# Side-chain recognition of a DUF2218 protein by a nanobody

A surface that mixes aromatic rings with positive charges poses a difficult chemical problem. A binder must cover its hydrophobic groups without stripping water from charged ones that are then left unpaired. Such a site occurs on the target considered here, a DUF2218 domain-containing protein from Hyphomicrobiales.

Target sequence: MIKARTTVATPAASKYLQQLCKHFAHKAPATFDTKQGRVEFPFGLCELEARDNELAISCDSPDDLSMSKMQGVVGGHLERFAWREKLQVRWDQVHWDSGSDA

Starting nanobody: DVQLVESGGGLVQPGGSLRLSCAYSGSTYTVDFVDWYRQAPGKERELVAGINIEEGSTADSTNYADSVKGRFTISRDSAKNTVYLQMNSLKPEDTAVYYCNAHILRGFDIYNYWGQGTQVTVSS

Predicted starting complex, target first:
């Protein structure tokens, strides 16, 4: 299991969360409100949280290829919706190996 | 495949106005975003304005670069598959080739198309 997280500074976190989840709901199971969202992609799970001044995104994928797809899809769409702010999405990726089989 | 054709460029005096058009055709998919870019000689192409043309219109369906905010207006005519850039209070600094750029968001993919451009010249 591979985990990745990003936090993006923005005053419009709830707007982008809802735009992302609404868009992806056409092709994947998605639930969301103004503060939290969850999208179940074929390539993993994406959870979003809108905070006052940042959008937090946490992703889980089964392997490196799926995580690369996850980051490209989620990050690319966020950057498209947030054109006005010129956001750049930077991911912190963590392999979950502690206390499990390697 | 999407084809984009820009029109409405020309020569205008400072303070004048022009309306650019970007007509899109040739795709079975709805175009989701249309952006206007411009490129002056010797400079990099820069984003000028953008519009989200999906349903669910809101106050946030348009965006503008700071240098044109208040002077340029982007809009659309869904019946004609056309996006407009109304350019008022034109300045010599607005002289450039203006390009339209369309995006189609389909599932998890983003497809991107460019027009050939139209020249705008603001000369005192």
């Amino acid at each position: 299991m591979i985990k990745a997280r990003t936090t993006v500074a923005t005053p419009a976190a709830s707007k982008y969360l809802q735009q992302l989840c609404k868009h992806f709901a056409h092709k994947a199971p998605a639930t969301f409100d103004t503060k939290q969202g969850r999208v179940e992609f074929p390539f993993g799970l994406c959870e979003l949280e809108a905070r006052d001044n940042e959008l937090a995104i946490s992703c889980d994928s089964p392997d490196d290829l799926s995580m690369s797809k996850m980051q490209g899809v989620v990050g690319g769409h966020l950057e498209r919706f947030a054109w006005r702010e010129k956001l750049q999405v930077r991911w912190d990726q963590v392999h979950w190996d502690s206390g499990s089989d390697a | 495949d999407v084809q984009l054709v820009e029109s409405g460029g020309g020569l205008v005096q400072p303070g004048g106005s022009l309306r650019l058009s970007c007509a899109y055709s040739g795709s079975t998919y709805t175009v989701d975003f249309v952006d206007w870019y411009r490129q002056a000689p010797g400079k990099e192409r820069e984003l000028v304005a953008g519009i989200n043309i999906e349903e669910g219109s809101t106050a946030d369906s348009t965006n503008y670069a700071d240098s044109v905010k208040g002077r340029f207006t982007i809009s659309r005519d869904s019946a004609k598959n056309t996006v407009y850039l109304q350019m008022n209070s034109l300045k010599p600094e607005d002289t450039a080739v203006y390009y339209c750029n369309a995006h189609i968001l389909r599932g998890f993919d983003i497809y991107n198309y460019w027009g050939q451009g139209t020249q705008v010249t603001v000369s005192s």

Residues are numbered sequentially along each chain, not by an antibody scheme. All structures and effects on binding described here come from computational prediction, not laboratory measurement. Each variant is built on and compared with the incumbent, the best design so far, and changes are always made in the binder.

Initially, binder F33, D35 and H103 gather around target R80, while framework L47 lies against target W83. In CDR3, binder F108 sits among target F24, K27, F41, P42, F43 and V73.

## CDR3 along the target helices

The effect of H103->R with I110->Y on predicted binding is strongly detrimental. In the incumbent, binder H103 hydrogen-bonds to target R80 and binder I110 rests on target H77. The variant cannot be placed reliably, so its contacts are unknown. Repulsion between arginines is plausible, but neither change is tested alone.

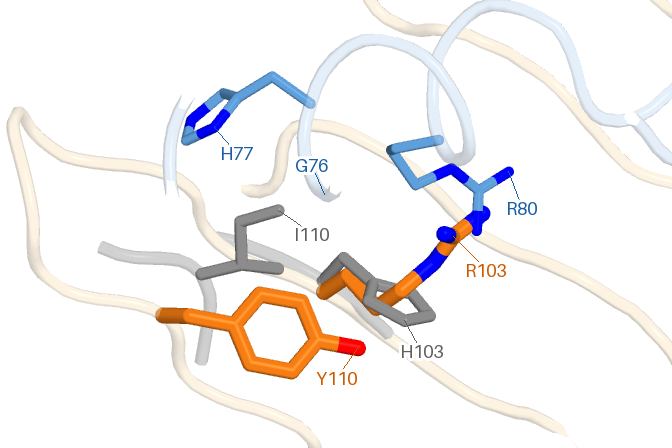
H103->R and I110->Y overlaid on the earlier pose near target G76, H77 and R80, with old side chains gray, new ones orange and target residues blue. Throughout, dashed lines are the polar contacts of just the one model drawn; the discussion ignores those that don't recur across predictions.

The complex bearing N52->E and H103->I is predicted to be about as tight as the incumbent's. Binder I103 still lies against target R80 but cannot hydrogen-bond to it, and binder L105 leaves target H23. In CDR2, where N52 only grazed target F81, E52 hydrogen-bonds to target Q19. These gains and losses may cancel, and the pair is not retained.

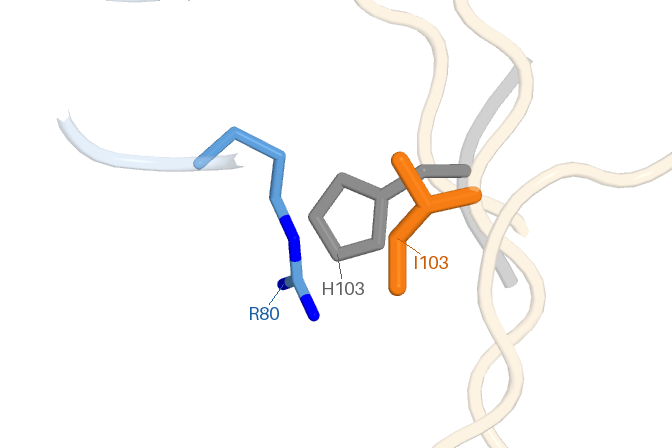
H103->I beside target R80.

In silico, the affinity of the D109->Y, I110->A variant declines sharply. Binder D109 had only fleeting contact with target K69 and H77, and no dependable pose emerges for the variant. Removing an acid near a lysine could be costly, as could shortening the side chain that covers target H77.

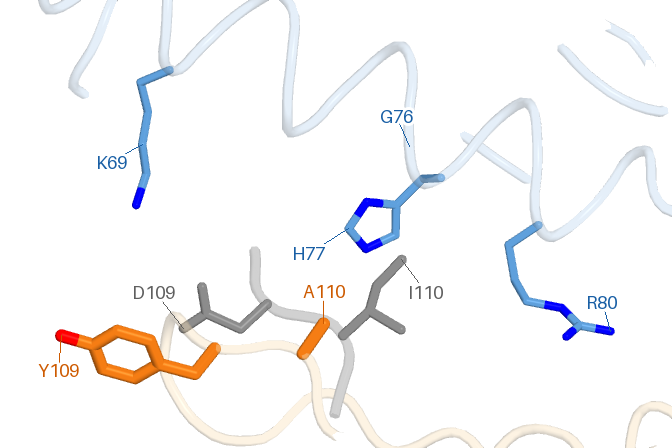
D109->Y and I110->A overlaid on the earlier pose near target K69, G76, H77 and R80.

## The histidines and the aromatic pocket

With D32->E in CDR1, the binder is predicted to associate with the target less readily. Aspartate made no stable contact, whereas the longer glutamate hydrogen-bonds to target H23 and H77, and binder L105 gains target K27. However, binder H103 loses its hold on target R80, and binder N63 no longer rests on target R84. Reaching the histidines appears to cost more elsewhere than it returns.

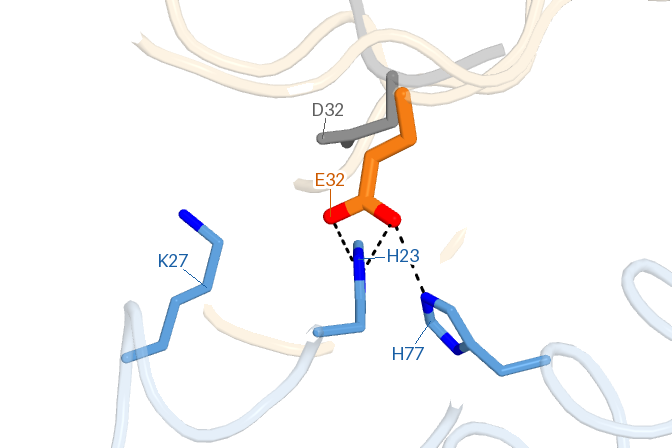
D32->E near target H23, K27 and H77, with the old binder overlaid on the new pose.

The D32->E, F108->W variant is classed as affinity-enhancing in the prediction and becomes the incumbent. Binder W108 keeps the phenylalanine's partners and also reaches target K69. The pose shifts, so that binder E32, besides bonding to both histidines, forms a salt bridge with target K27, as does binder E54. Framework Y64 gains a backbone hydrogen bond to target R84 and framework A65 meets target W83, although binder H103, L105 and N63 each give up contact.

Since D32->E alone is unfavorable, the tryptophan makes the difference in this background, perhaps by filling the pocket more fully and seating the acids near target K27. Whether it helps without E32 is untested.

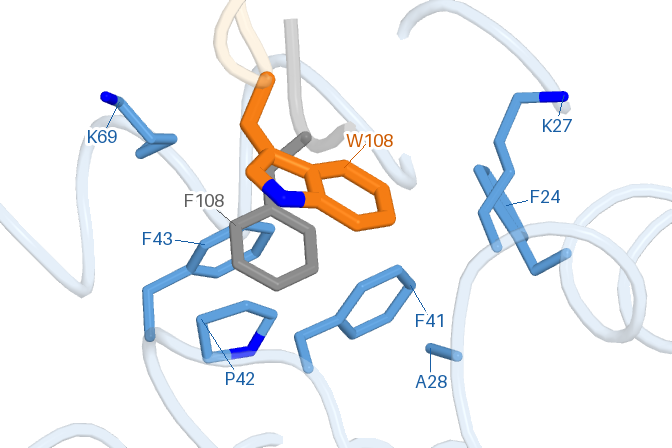
F108->W among target F24, K27, F41, P42, F43 and K69, with the old binder overlaid on the new pose.

The computed effect of E32->Q with W108->F is a large loss of binding. Neutral Q32 only brushes target H23, and the smaller F108 no longer reaches target K69. The pose moves again, and target K27 loses its salt bridges to binder positions 32 and 54. This supports the value of the acid and indole together, without separating their contributions.

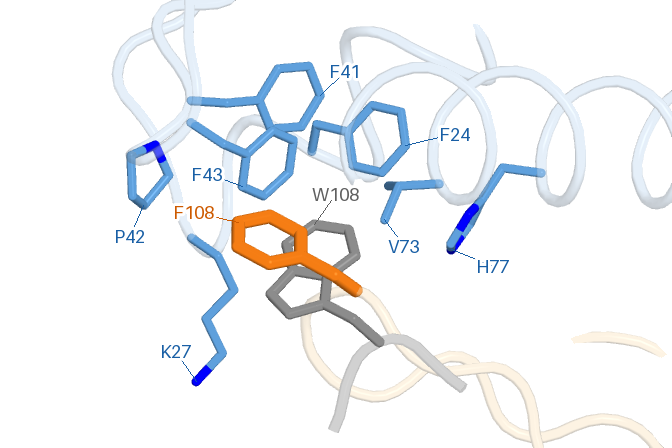
W108->F among target F24, K27, F41, P42, F43 and V73, with the old binder overlaid on the new pose.

## CDR2 and the CDR3 tip

The complex bearing N52->Y is expected to be much looser than the incumbent's. Binder N52 scarcely met target H23, whereas tyrosine hydrogen-bonds to it and lies against both it and target F81. Yet binder E32 and E54 lose their salt bridges to target K27, with E54 turning to target K22. The ring seems to win local contact by disturbing a more valuable arrangement of charges.

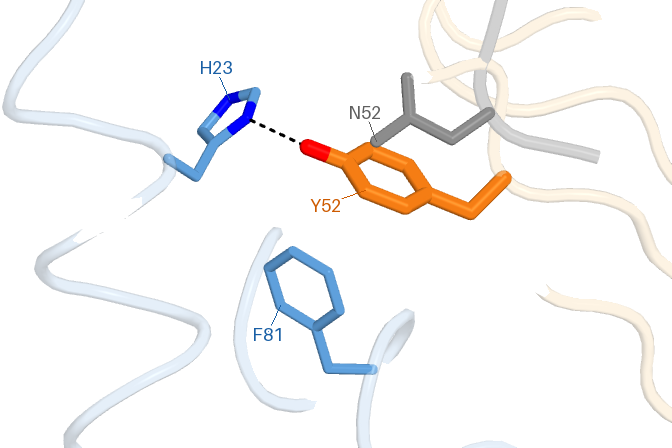
N52->Y beside target H23 and F81.

The modelled affinity of the G107->P, D109->N variant is on par with the incumbent's, and the pair is not adopted. Binder P107 loses the backbone hydrogen bond that glycine made to target K69, while binder N109, like the aspartate, remains at that lysine's margin. Binder W108 also slips from target V73. The contacts do not explain why these losses are tolerated.

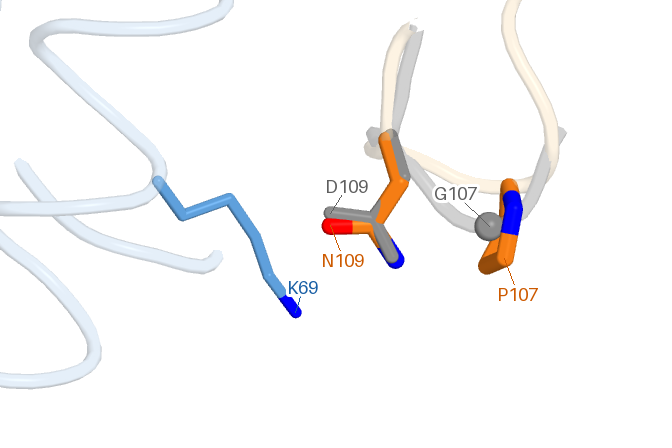
G107->P and D109->N near target K69.

With G107->N alone, the binder is predicted to associate more readily, and this variant becomes the incumbent. Binder N107 makes the same backbone hydrogen bond to target K69 as glycine, so the contacts offer no explanation. Asparagine can adopt some of glycine's unusual backbone angles with less flexibility and may steady the loop, though this is conjecture.

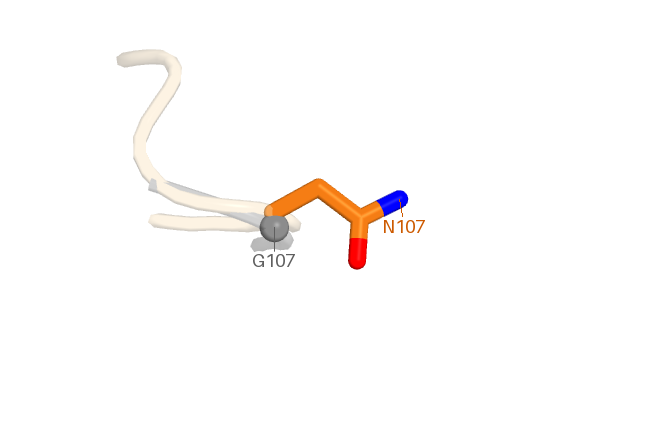
G107->N, with no target residue close enough to be drawn.

The prediction places N52->Y with I110->Y among the affinity-reducing variants. Binder Y110 retains the isoleucine's contact with target G76 and H77 and extends to target R80, while binder Y52 again engages target H23 and F81. Against this, binder F33 leaves target H23, binder E54 parts from target K27, and binder W108 loses target V73.

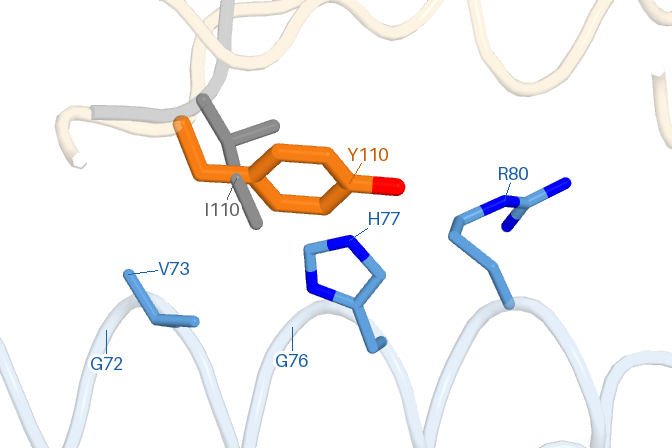
I110->Y near target G72, V73, G76, H77 and R80.

The effect of N52->Y alone on this incumbent's predicted binding is detrimental. Tyrosine takes up the same contacts, again at the expense of binder F33 on target H23 and binder E54 on target K27. Binder N107 also loses its bond to target K69. Y52 is thus sufficient for a loss without Y110, and the broken E54 salt bridge, common to every Y52 variant, is a plausible cause.

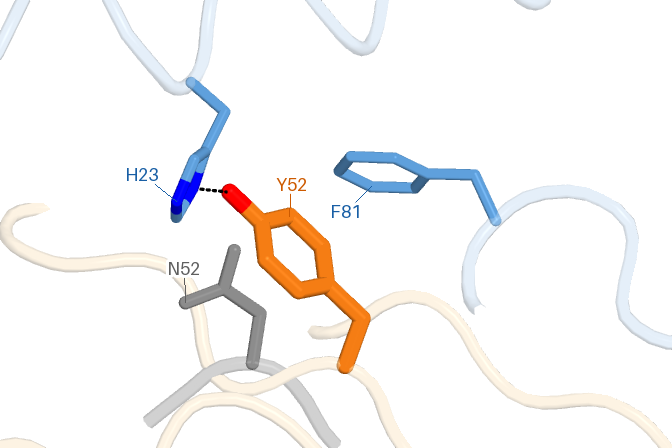
N52->Y in the N107 background, beside target H23 and F81.

The complex bearing I51->L is computed to be essentially no different in strength, so the incumbent stands. Both isomers at this binder position only skim target R80, which probably leaves their difference in branching little to act upon.

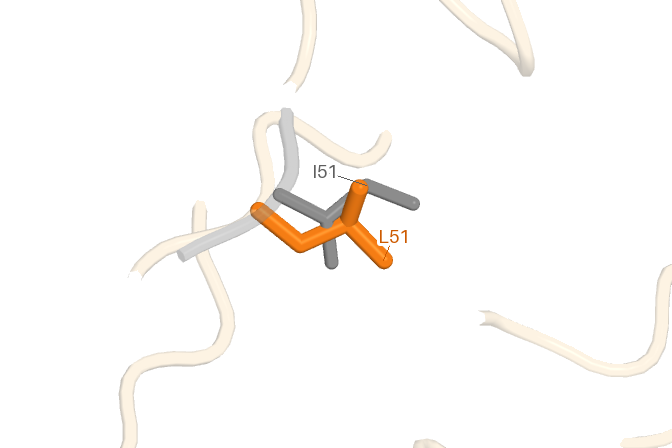
I51->L, with no target residue near enough to be shown.

## The surroundings of target R80 and K69

In silico, the affinity of the F33->S, D109->E variant falls steeply. Binder F33 spans target H23, R80 and F81, whereas serine touches only R80. Binder D109, which in this incumbent forms a salt bridge with target K69, gives way to a glutamate that hardly engages it. Binder E32 gains a bridge to target R80, but those from binder D35 to target R80 and binder E54 to target K27 break. Either change could drive the decline.

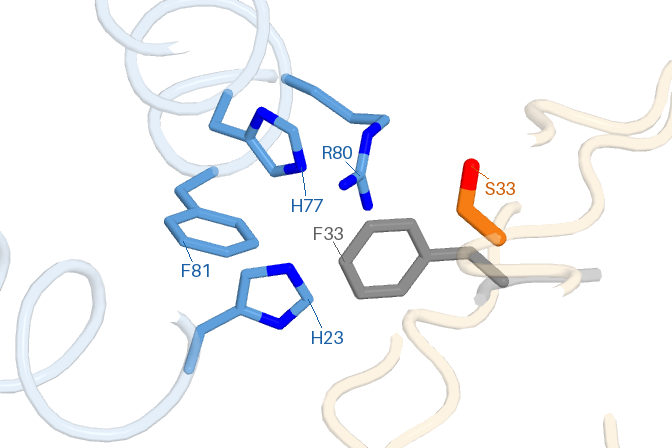
F33->S near target H23, H77, R80 and F81.

The binder carrying F33->Y and G50->E is predicted to associate less readily than the incumbent. Binder Y33 adds a hydrogen bond to target H23 but no longer lies on target R80. That arginine forms a salt bridge with binder E50, where glycine offered almost no contact. The new polar bonds may not repay the cost of shedding water and losing the ring's contact with R80, although the changes cannot be separated.

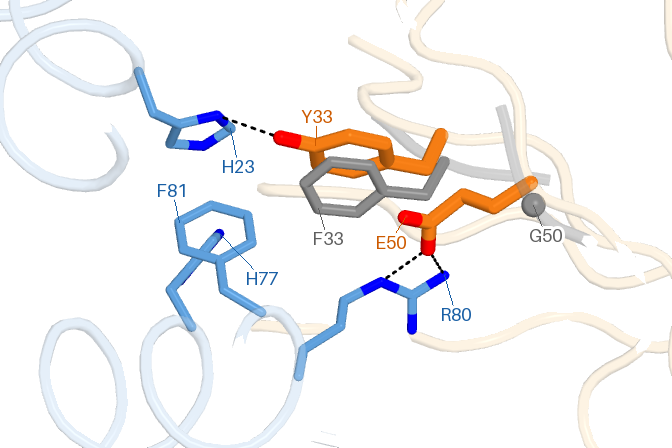
F33->Y and G50->E near target H23, H77, R80 and F81.

The T58->S variant is classed as affinity-neutral by prediction and is not carried forward. Neither side chain at this CDR2 position makes lasting contact with the target, so the missing methyl group presumably matters little. The binder's own K69 approaches the like-charged target R84 without evident penalty.

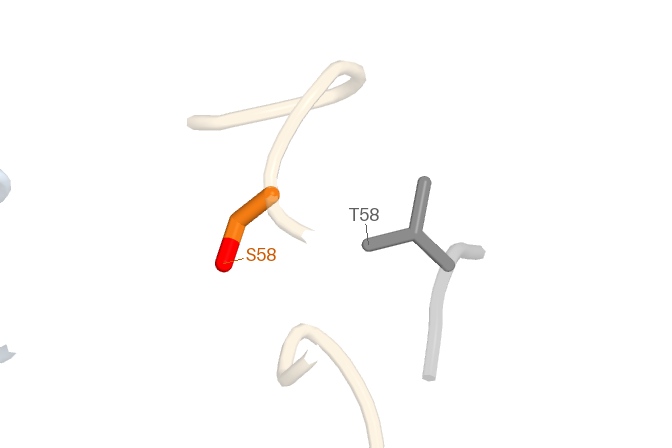
T58->S with the old binder overlaid on the new pose and no target residue in drawing range.

The effect of D109->P on modelled binding is severely detrimental. Proline touches target K69 but cannot replace the salt bridge. Nearby, binder N107 loses its bond to that lysine, binder W108 trades target F24 for A28, and binder L105 leaves target H77. Because the earlier N109 variant also lacked the charge and was tolerated, albeit in another background, distortion of the loop may matter alongside the lost bridge.

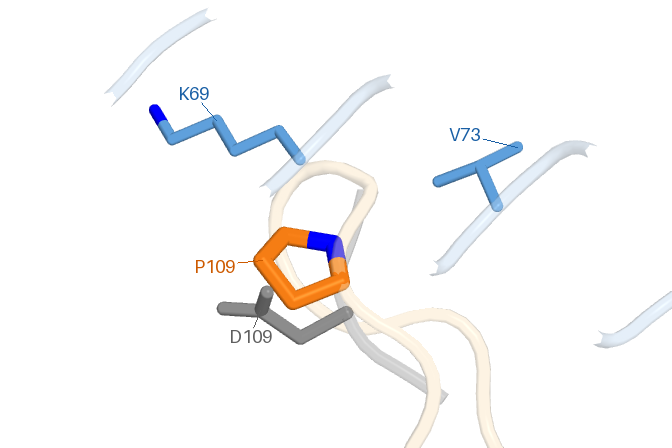
D109->P near target K69 and V73.

The complex bearing F33->L is predicted to be looser than the incumbent's. Binder L33 retains target R80 and F81 but misses target H23, and binder W108 loses target F24. Hydrophobicity alone seems insufficient: every replacement tried at position 33 covers less of the patch that phenylalanine spans.

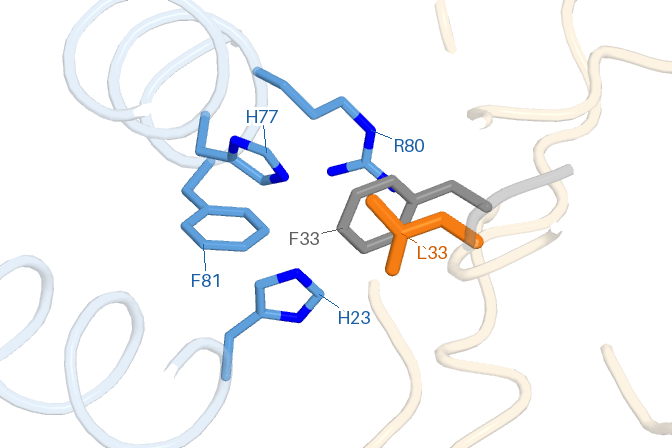
F33->L near target H23, H77, R80 and F81.

## What the site favors

The best design overall carries D32->E, G107->N and F108->W, and is predicted, with a confidently modelled interface, to bind far better than the starting nanobody.

Final sequence: DVQLVESGGGLVQPGGSLRLSCAYSGSTYTVEFVDWYRQAPGKERELVAGINIEEGSTADSTNYADSVKGRFTISRDSAKNTVYLQMNSLKPEDTAVYYCNAHILRNWDIYNYWGQGTQVTVSS

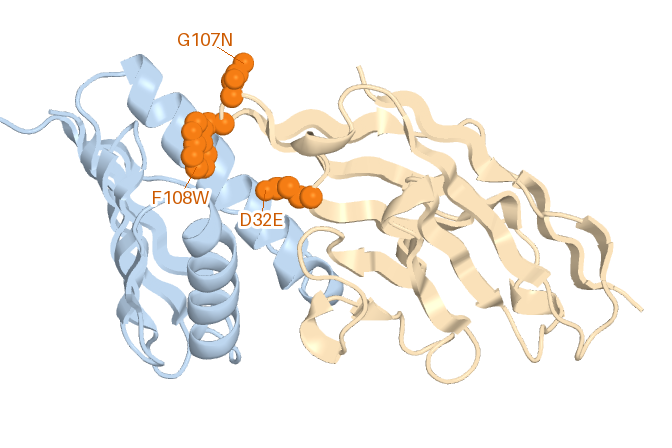
The final complex, with the target pale blue, the binder pale orange and side chains that differ from the start as orange spheres.

The predictions favor aromatic anchors flanked by well-placed acids. Binder position 108 suits tryptophan, lodged among target F24, F41, P42, F43 and V73 and the lysines K27 and K69. It is favored together with glutamate at binder position 32, which reaches target H23, H77 and K27. Binder position 33 prefers phenylalanine across target H23, R80 and F81, and position 107 prefers asparagine to glycine, for reasons that remain unclear.

The best model also pairs binder D35 with target R80, binder E54 with target K27 and binder D109 with target K69. Aliphatic binder residues L105 and I110 cover target H77, and framework L47 and Y64 meet target W83 and R84. Of these binder positions, 35, 47, 54, 64 and 105 are never varied, so their importance is inferred from structure.

Conservative changes at binder positions 51 and 58 make little computed difference. The predictions disfavor tyrosine at 52, proline at 109 and leucine at 33, as well as the pairs R103 with Y110 and Y109 with A110. More generally, they warn against gaining new contacts at the cost of the existing aromatic packing or the salt bridges to target K27.